# Nanobody variants against the YafQ toxin

The target was the toxin of the YafQ-DinJ toxin-antitoxin system.

Target sequence: MREVVLTASFKKDYKRLSRSGQHDMQRLQEVTTKLANDDFLDEKYRDHALIGNWQDCRECHIKPDWLLIYQLRENELILVRTGSHSDLF

Starting nanobody, numbered sequentially rather than by an antibody scheme: QVQLQESGGGLVQPGGSLRLSCAASGFAVSGNYMSWVRQAPGEGREWVSSITSYTGYTYYADSVKGRFTIARDNVKNTLYLLMDSLKSDDTAVYYCARINVFGPDSSWGQGTQVTVSS

Computed backbone of the complex, before any changes:
């Protein structure tokens, strides 16, 4: 199981979403746990690599307009950003 | 108030089996990420197993994979750890926990002692 590392940007995103009352943060924790254990993600999560300025990052969908941007390192899972498409792009 | 109470520990011979229980109150086990964590004397905490909140996927440390099974009973609001093929290295205090991987507000039980000795 990889160590979960939170970036400063992710912490800000997390606080914003958790305070909204519109986001069930247990959903984010479930996806994070699967990723930390190198488990597969079902097709509905649409997990894929990002390109350009986001090299070495991947994106998956907690919900259709709720994204998680993350990086995989040998022993770490780095959580980079989370939020809507408009929040992140 | 959130409470977790472990039970079912004891003394067992190598190769034996035990079932640990964790009675939860103040929250629903099925709606939370639940874990078993153990600590041997003079050592840090070691993650053992987890079960996810919604899909109920289970994860195991390599050291227990194939021997231990995590399960939950939503009617009794109880988490279980079924331990088979026990070894002396499994000797530890076993804790039930509700873990928040994003912050410090995890909740822990008081632990139950498991001793594997011939």
């Amino acid at each position: 199981m990889r160590e979960v590392v939170l970036t400063a940007s992710f912490k800000k995103d997390y606080k914003r979403l958790s305070r909204s009352g519109q986001h069930d943060m247990q959903r984010l924790q479930e996806v994070t746990t699967k990723l930390a254990n190198d488990d597969f993600l079902d097709e509905k999560y649409r997990d894929h690599a990002l390109i350009g300025n986001w090299q070495d990052c991947r994106e998956c969908h907690i919900k259709p307009d709720w994204l998680l941007i993350y990086q995989l390192r040998e022993n770490e899972l780095i959580l980079v950003r989370t939020g809507s498409h408009s929040d992140l792009f | 108030q959130v409470q977790l109470q472990e039970s079912g520990g004891g003394l067992v011979q190598p190769g034996g089996s035990l079932r640990l229980s964790c009675a939860a109150s103040g929250f629903a086990v099925s709606g939370n990420y639940m874990s078993w964590v153990r600590q041997a004397p003079g050592e840090g905490r070691e993650w053992v197993s987890s079960i996810t909140s919604y899909t109920g996927y289970t994860y195991y440390a390599d050291s227990v994979k194939g021997r231990f099974t995590i399960a939950r009973d939503n009617v009794k609001n109880t988490l279980y750890l079924l331990m088979d093929s026990l070894k002396s290295d499994d000797t530890a205090v076993y804790y039930c926990a509700r873990i928040n991987v994003f912050g410090p507000d995890s909740s822990w039980g008081q632990g139950t002692q498991v001793t594997v000795s011939s």

All structures and binding effects described here were predicted, and none was measured.

## 1. p.Phe102His

The p.Phe102His variant scored below its parent, the starting nanobody. Phe102, in CDR3, had nestled among target Phe10, Tyr14, Leu28, Gln29, Thr32 and Leu79. The variant could not be placed reliably, but the smaller, more polar histidine probably suited this largely hydrophobic pocket less well.

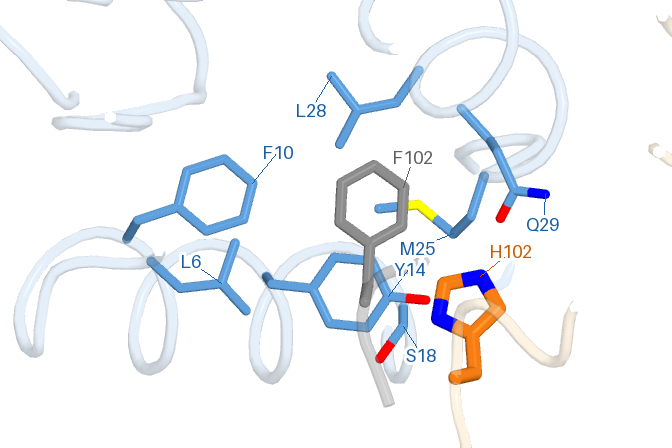
The p.Phe102His variant is overlaid on the parent's pose, with the old side chain gray, the new one orange, and target residues including Phe10, Tyr14 and Leu28 blue. Here and below, any dashes link polar atoms that lie close in one sampled model; only those that persist from model to model count as bonds in the text.

## 2. p.Gly31Ala + p.Tyr54Asn + p.Tyr57Arg

Predicted binding was weaker with p.Gly31Ala + p.Tyr54Asn + p.Tyr57Arg. In CDR1, Gly31 had only grazed target Gln26. In CDR2, Tyr54 had hydrogen-bonded to target Asp24 and lain against Gln26 and Arg27, while Tyr57 rested on target Lys34. Arginine beside that lysine might be repelled, but no dependable pose emerged, and the mutations' effects could not be separated.

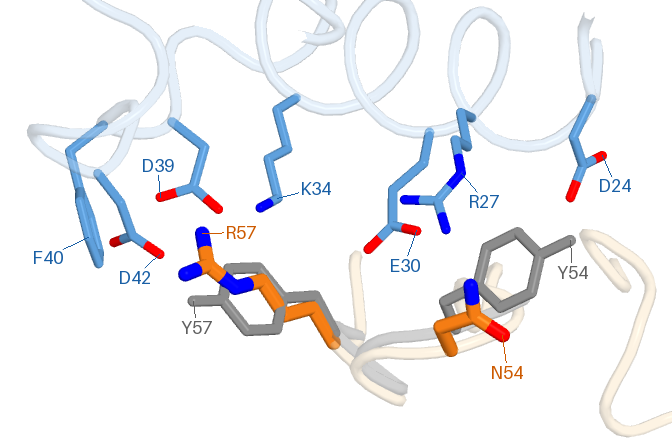
Overlaid on the parent's pose, p.Tyr54Asn + p.Tyr57Arg appear with target Asp24, Arg27 and Lys34.

## 3. p.Gly31Thr + p.Tyr54Ser

The pair p.Gly31Thr + p.Tyr54Ser scored below the parent. Serine is probably too short to cover target Gln26 and Arg27 as tyrosine had, and threonine added bulk where glycine had none. With the pose uncertain, either could have been responsible.

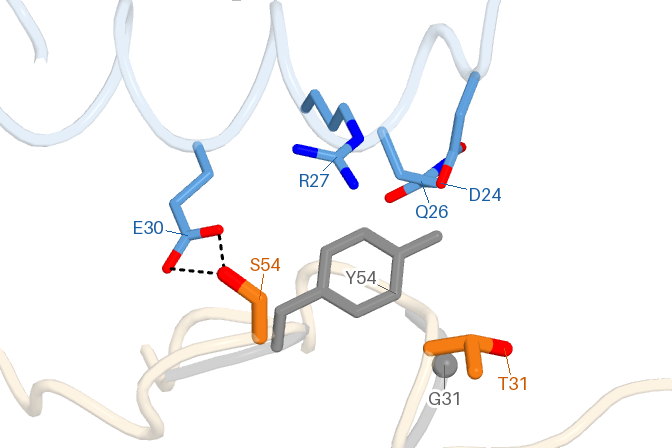
Mutations p.Gly31Thr + p.Tyr54Ser are shown with target Asp24, Gln26, Arg27 and Glu30.

## 4. p.Ser53Asn + p.Phe102Asn

Combining p.Ser53Asn + p.Phe102Asn weakened predicted binding. CDR2's Ser53 had made only glancing contact with target Gln26 and Glu30. Trading the Phe102 ring for a polar amide seemed the likelier cause, although the new contacts could not be established.

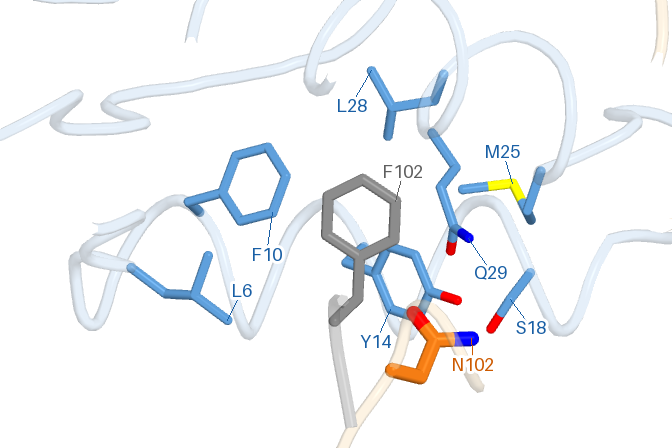
Mutation p.Phe102Asn is superimposed on the parent's pose among target Phe10, Tyr14 and Leu28.

## 5. p.Gly103Thr

The p.Gly103Thr variant scored above the parent and replaced it. Gly103 in CDR3 had made no consistent contact, whereas threonine leaned against Tyr14 on a target helix. The added contact plausibly explained the gain, and replacing glycine may also have steadied the loop.

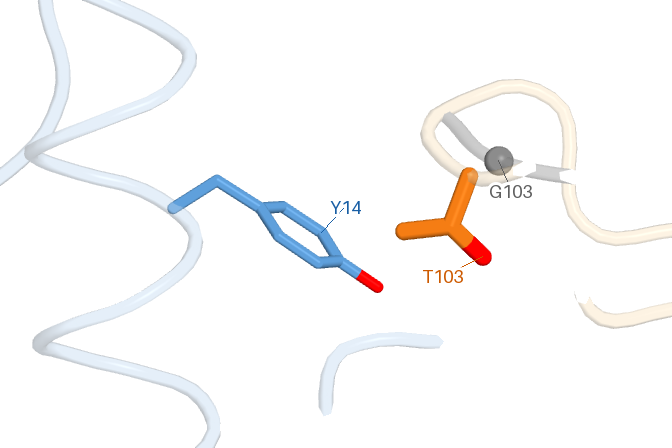
Mutation p.Gly103Thr is shown beside target Tyr14.

## 6. p.Gly31Tyr + p.Ile99Thr

With p.Gly31Tyr + p.Ile99Thr, the design scored below its new parent. Ile99 in CDR3 had formed a backbone hydrogen bond with target Gln29, which threonine could in principle keep. Altered loop support or crowding by the new tyrosine were both possible, but there was no trustworthy pose to decide between them.

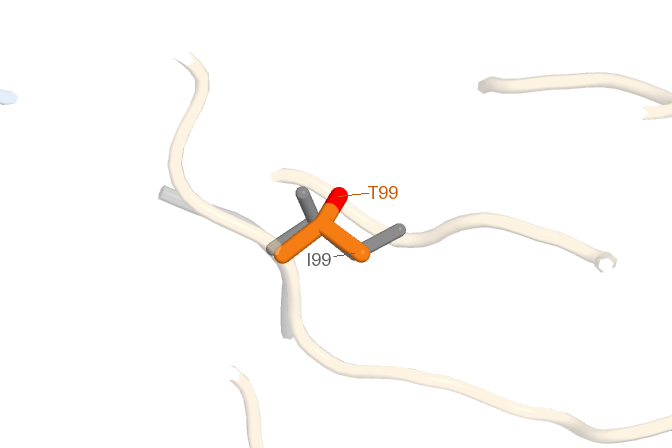
Mutation p.Ile99Thr is shown with no target residue near enough to draw.

## 7. p.Tyr33Leu

Predicted binding was stronger with p.Tyr33Leu, which was carried forward. In CDR1, Tyr33 had touched target Gln29 and Thr33 and made a backbone hydrogen bond to Gln26. Leucine kept the bond and the Gln29 contact but gave up Thr33. A smaller side chain may have fitted this helix more comfortably, though the contacts alone did not explain the gain.

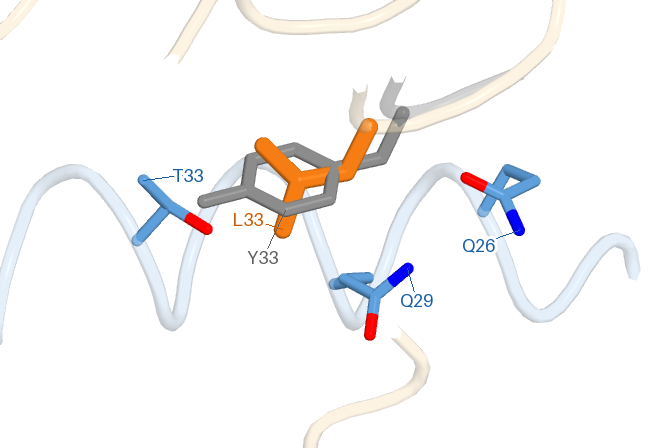
Mutation p.Tyr33Leu appears with target Gln26, Gln29 and Thr33.

## 8. p.Asn100Leu + p.Phe102Leu

The CDR3 pair p.Asn100Leu + p.Phe102Leu scored far below the parent. Asn100 had merely brushed target Tyr14 and Gln29, while Phe102 had occupied the pocket. Hydrophobicity without a broad, flat ring may have been insufficient there, but the pose was unresolved and neither mutation was tested alone.

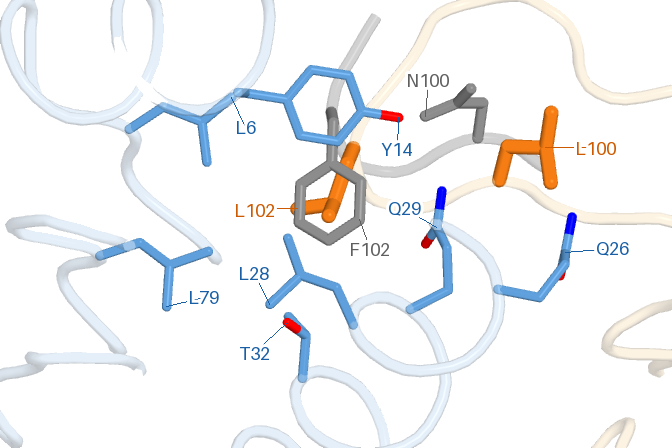
Target Tyr14, Leu28, Gln29 and Leu79 are drawn around p.Asn100Leu + p.Phe102Leu.

## 9. p.Tyr54Arg

The p.Tyr54Arg variant scored about level with the parent and was not kept. Arginine still lay against target Arg27 and Glu30, but lost tyrosine's hydrogen bonds to Asp24 and Glu30 and put positive charge near Arg27. Binder Ser53 gained a hydrogen bond to target Gln26 as binder Leu33 lost its own. These contacts did not readily explain why the change was tolerated.

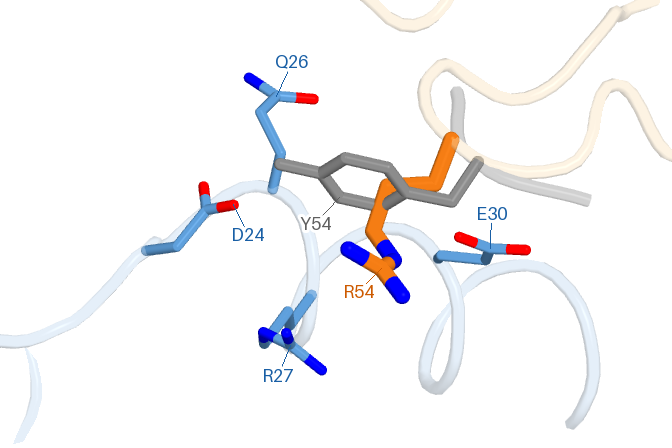
Mutation p.Tyr54Arg is shown with target Asp24, Gln26, Arg27 and Glu30.

## 10. p.Gly31Arg + p.Tyr59Asp + p.Phe102Leu

Predicted binding was far weaker for p.Gly31Arg + p.Tyr59Asp + p.Phe102Leu. CDR2's Tyr59 had spread across target Thr33, Lys34, Asn37 and Asp39, hydrogen-bonding to the last. Aspartate would shrink that surface and might repel Asp39, while the pocket again lost its binder ring. No reliable pose was available to apportion the damage.

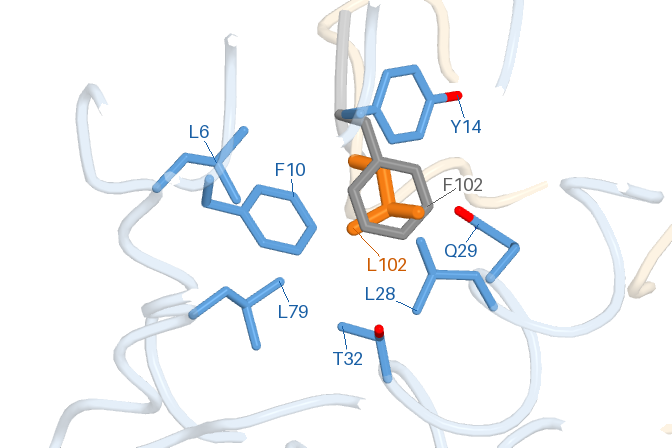
Mutation p.Phe102Leu appears among target Phe10, Tyr14, Leu28 and Leu79.

## 11. p.Tyr54His + p.Tyr59Trp + p.Phe102Pro

The variant p.Tyr54His + p.Tyr59Trp + p.Phe102Pro scored far below the parent. It altered aromatic residues with extensive contacts, and its placement was uncertain. Proline could have vacated the pocket and bent CDR3, while tryptophan lacks the hydroxyl that probably bonded to target Asp39.

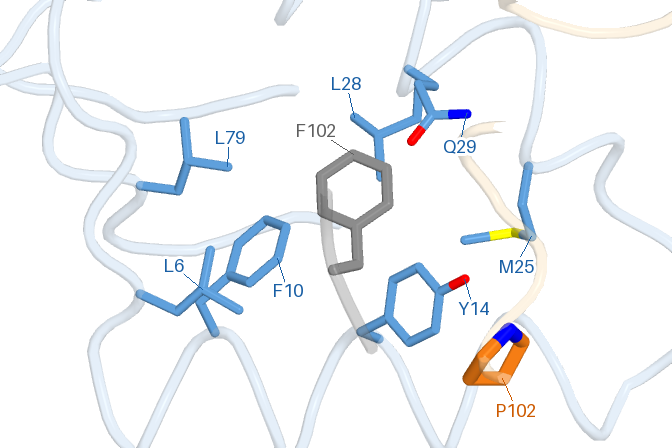
Laid onto the parent's pose, p.Phe102Pro is shown with target Phe10, Tyr14 and Leu28.

## 12. p.Val101Leu + p.Thr103Met

Predicted binding became far stronger with p.Val101Leu + p.Thr103Met, making this the parent. In CDR3, Leu101 preserved valine's packing and backbone hydrogen bond with target Gln29 and also reached Thr32. Met103 rested on target Tyr14, as threonine had. The longer side chains presumably fitted more snugly, outweighing the loss of backbone hydrogen bonds from binder Leu33 and Tyr54 to target Gln26 and Glu30, respectively.

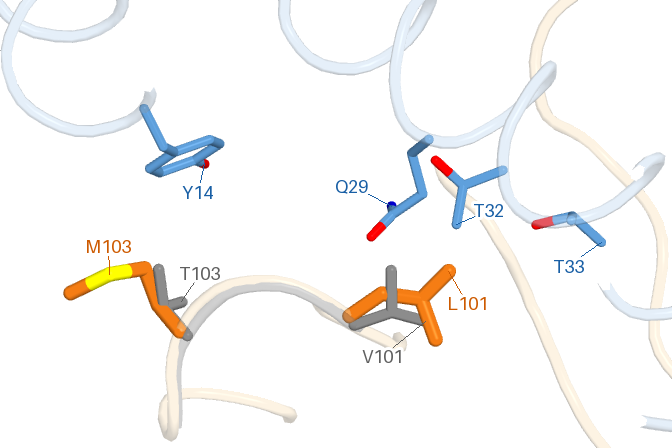
Mutations p.Val101Leu + p.Thr103Met appear with target Tyr14, Gln29, Thr32 and Thr33.

## 13. p.Met103Thr

The reversal p.Met103Thr left predicted binding essentially unchanged, and the parent kept methionine. Either side chain contacted target Tyr14. This pointed to binder Leu101, probably through its reach to target Thr32, as the main source of the preceding gain.

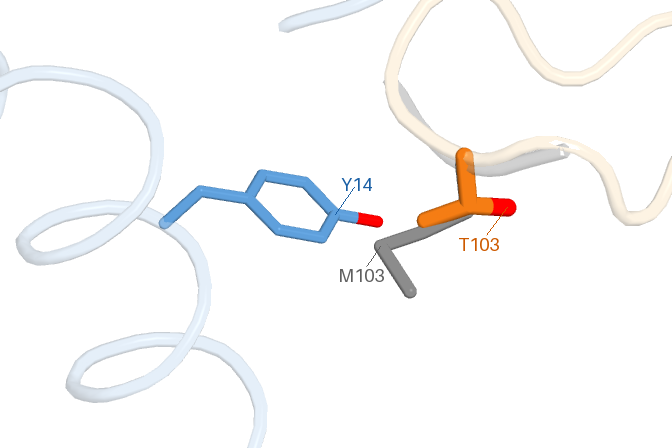
Mutation p.Met103Thr is drawn next to target Tyr14.

## 14. p.Tyr54Leu

On its own, p.Tyr54Leu scored about the same as the parent and was not adopted. Leucine gave up the hydrogen bond to target Asp24, kept contact with Gln26 and Arg27, and added packing and a backbone hydrogen bond with Glu30. Binder Ser53 also gained a hydrogen bond to target Gln26. The gains and the loss apparently balanced.

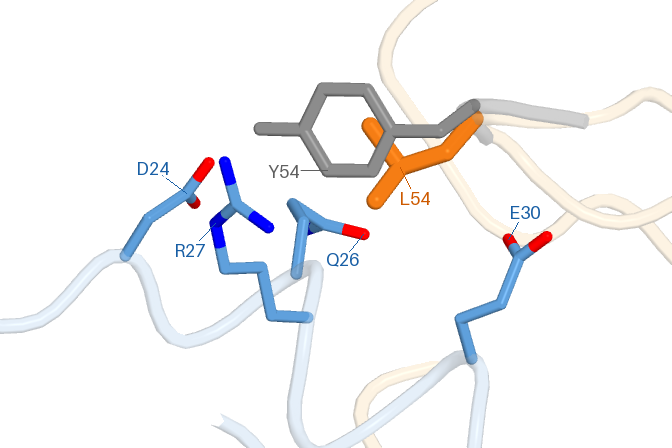
Target Asp24, Gln26, Arg27 and Glu30 are drawn with p.Tyr54Leu.

## 15. p.Ser53Gly + p.Tyr54Leu + p.Tyr57Ser

Together, p.Ser53Gly + p.Tyr54Leu + p.Tyr57Ser scored above the parent, and all were carried forward. Ser57 hydrogen-bonded to target Lys34, where tyrosine had only packed. Leu54 repeated its contacts from variant 14, and Gly53 just skimmed target Glu30. Since leucine alone had been neutral, the benefit probably involved the new bond, glycine's backbone freedom, or the combination.

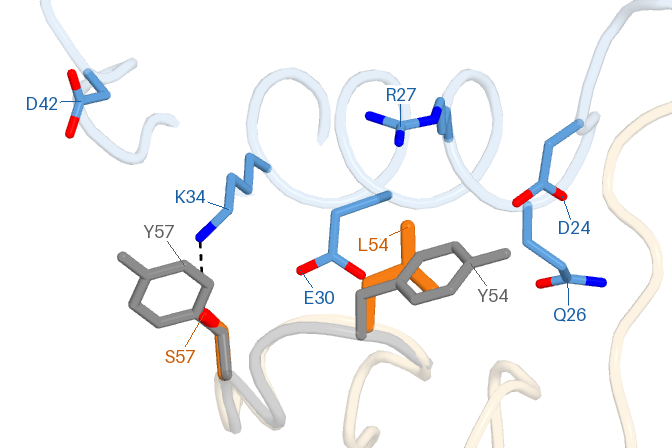
Mutations p.Tyr54Leu + p.Tyr57Ser are shown with target Gln26, Arg27, Glu30 and Lys34.

## 16. p.Leu33His + p.Thr52Asn + p.Thr55Tyr

With p.Leu33His + p.Thr52Asn + p.Thr55Tyr, predicted binding was far weaker. CDR2's Thr52 and Thr55 had both hydrogen-bonded to target Glu30. Asn52 only packed against it, and Tyr55 scarcely reached target Glu30 or Lys44. Binder Leu54 lost contact with target Gln26 and Arg27, and binder Ser57 lost its bond to target Lys34. His33 added contact with target Thr33, but the loosening of CDR2 probably dominated.

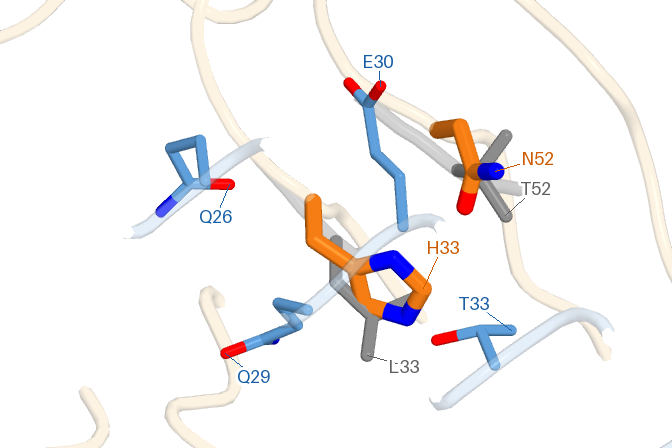
Mutations p.Leu33His + p.Thr52Asn appear with target Gln26, Gln29, Glu30 and Thr33.

## The final design and what the predictions favored

Variant 15 was best overall and scored far above the start, with a confidently modelled interface. It carried p.Tyr33Leu + p.Ser53Gly + p.Tyr54Leu + p.Tyr57Ser + p.Val101Leu + p.Gly103Met.

Final sequence: QVQLQESGGGLVQPGGSLRLSCAASGFAVSGNLMSWVRQAPGEGREWVSSITGLTGSTYYADSVKGRFTIARDNVKNTLYLLMDSLKSDDTAVYYCARINLFMPDSSWGQGTQVTVSS

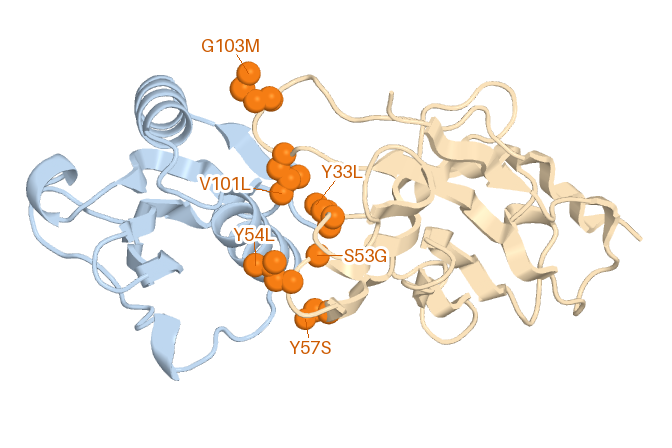
The final complex is shown with the target pale blue, the binder pale orange, and side chains that differ from the start as orange spheres.

The predictions favored a hydrophobic CDR3, with phenylalanine at 102 in the pocket lined by target Phe10, Tyr14, Leu28 and Leu79, leucine at 101 reaching target Thr32, and threonine or methionine at 103 against target Tyr14. Binder Ile99 and Leu101 held target Gln29 through backbone hydrogen bonds, and leucine was preferred to tyrosine at binder position 33 beside it.

In CDR2, they favored small hydroxyl-bearing side chains: threonines at 52 and 55 for target Glu30 and, less certainly, serine at 57 for target Lys34. Binder Tyr59 remained bonded to target Asp39, and framework Trp47, never varied, rested on target Met1. Binder position 54 was permissive, accepting tyrosine, leucine or arginine.

The main thing to avoid was replacing binder Phe102, since every variant that did so scored below its parent. Changes to binder Gly31, Thr52, Thr55 and Tyr59 also accompanied weaker predicted binding, although these were tested only in combinations.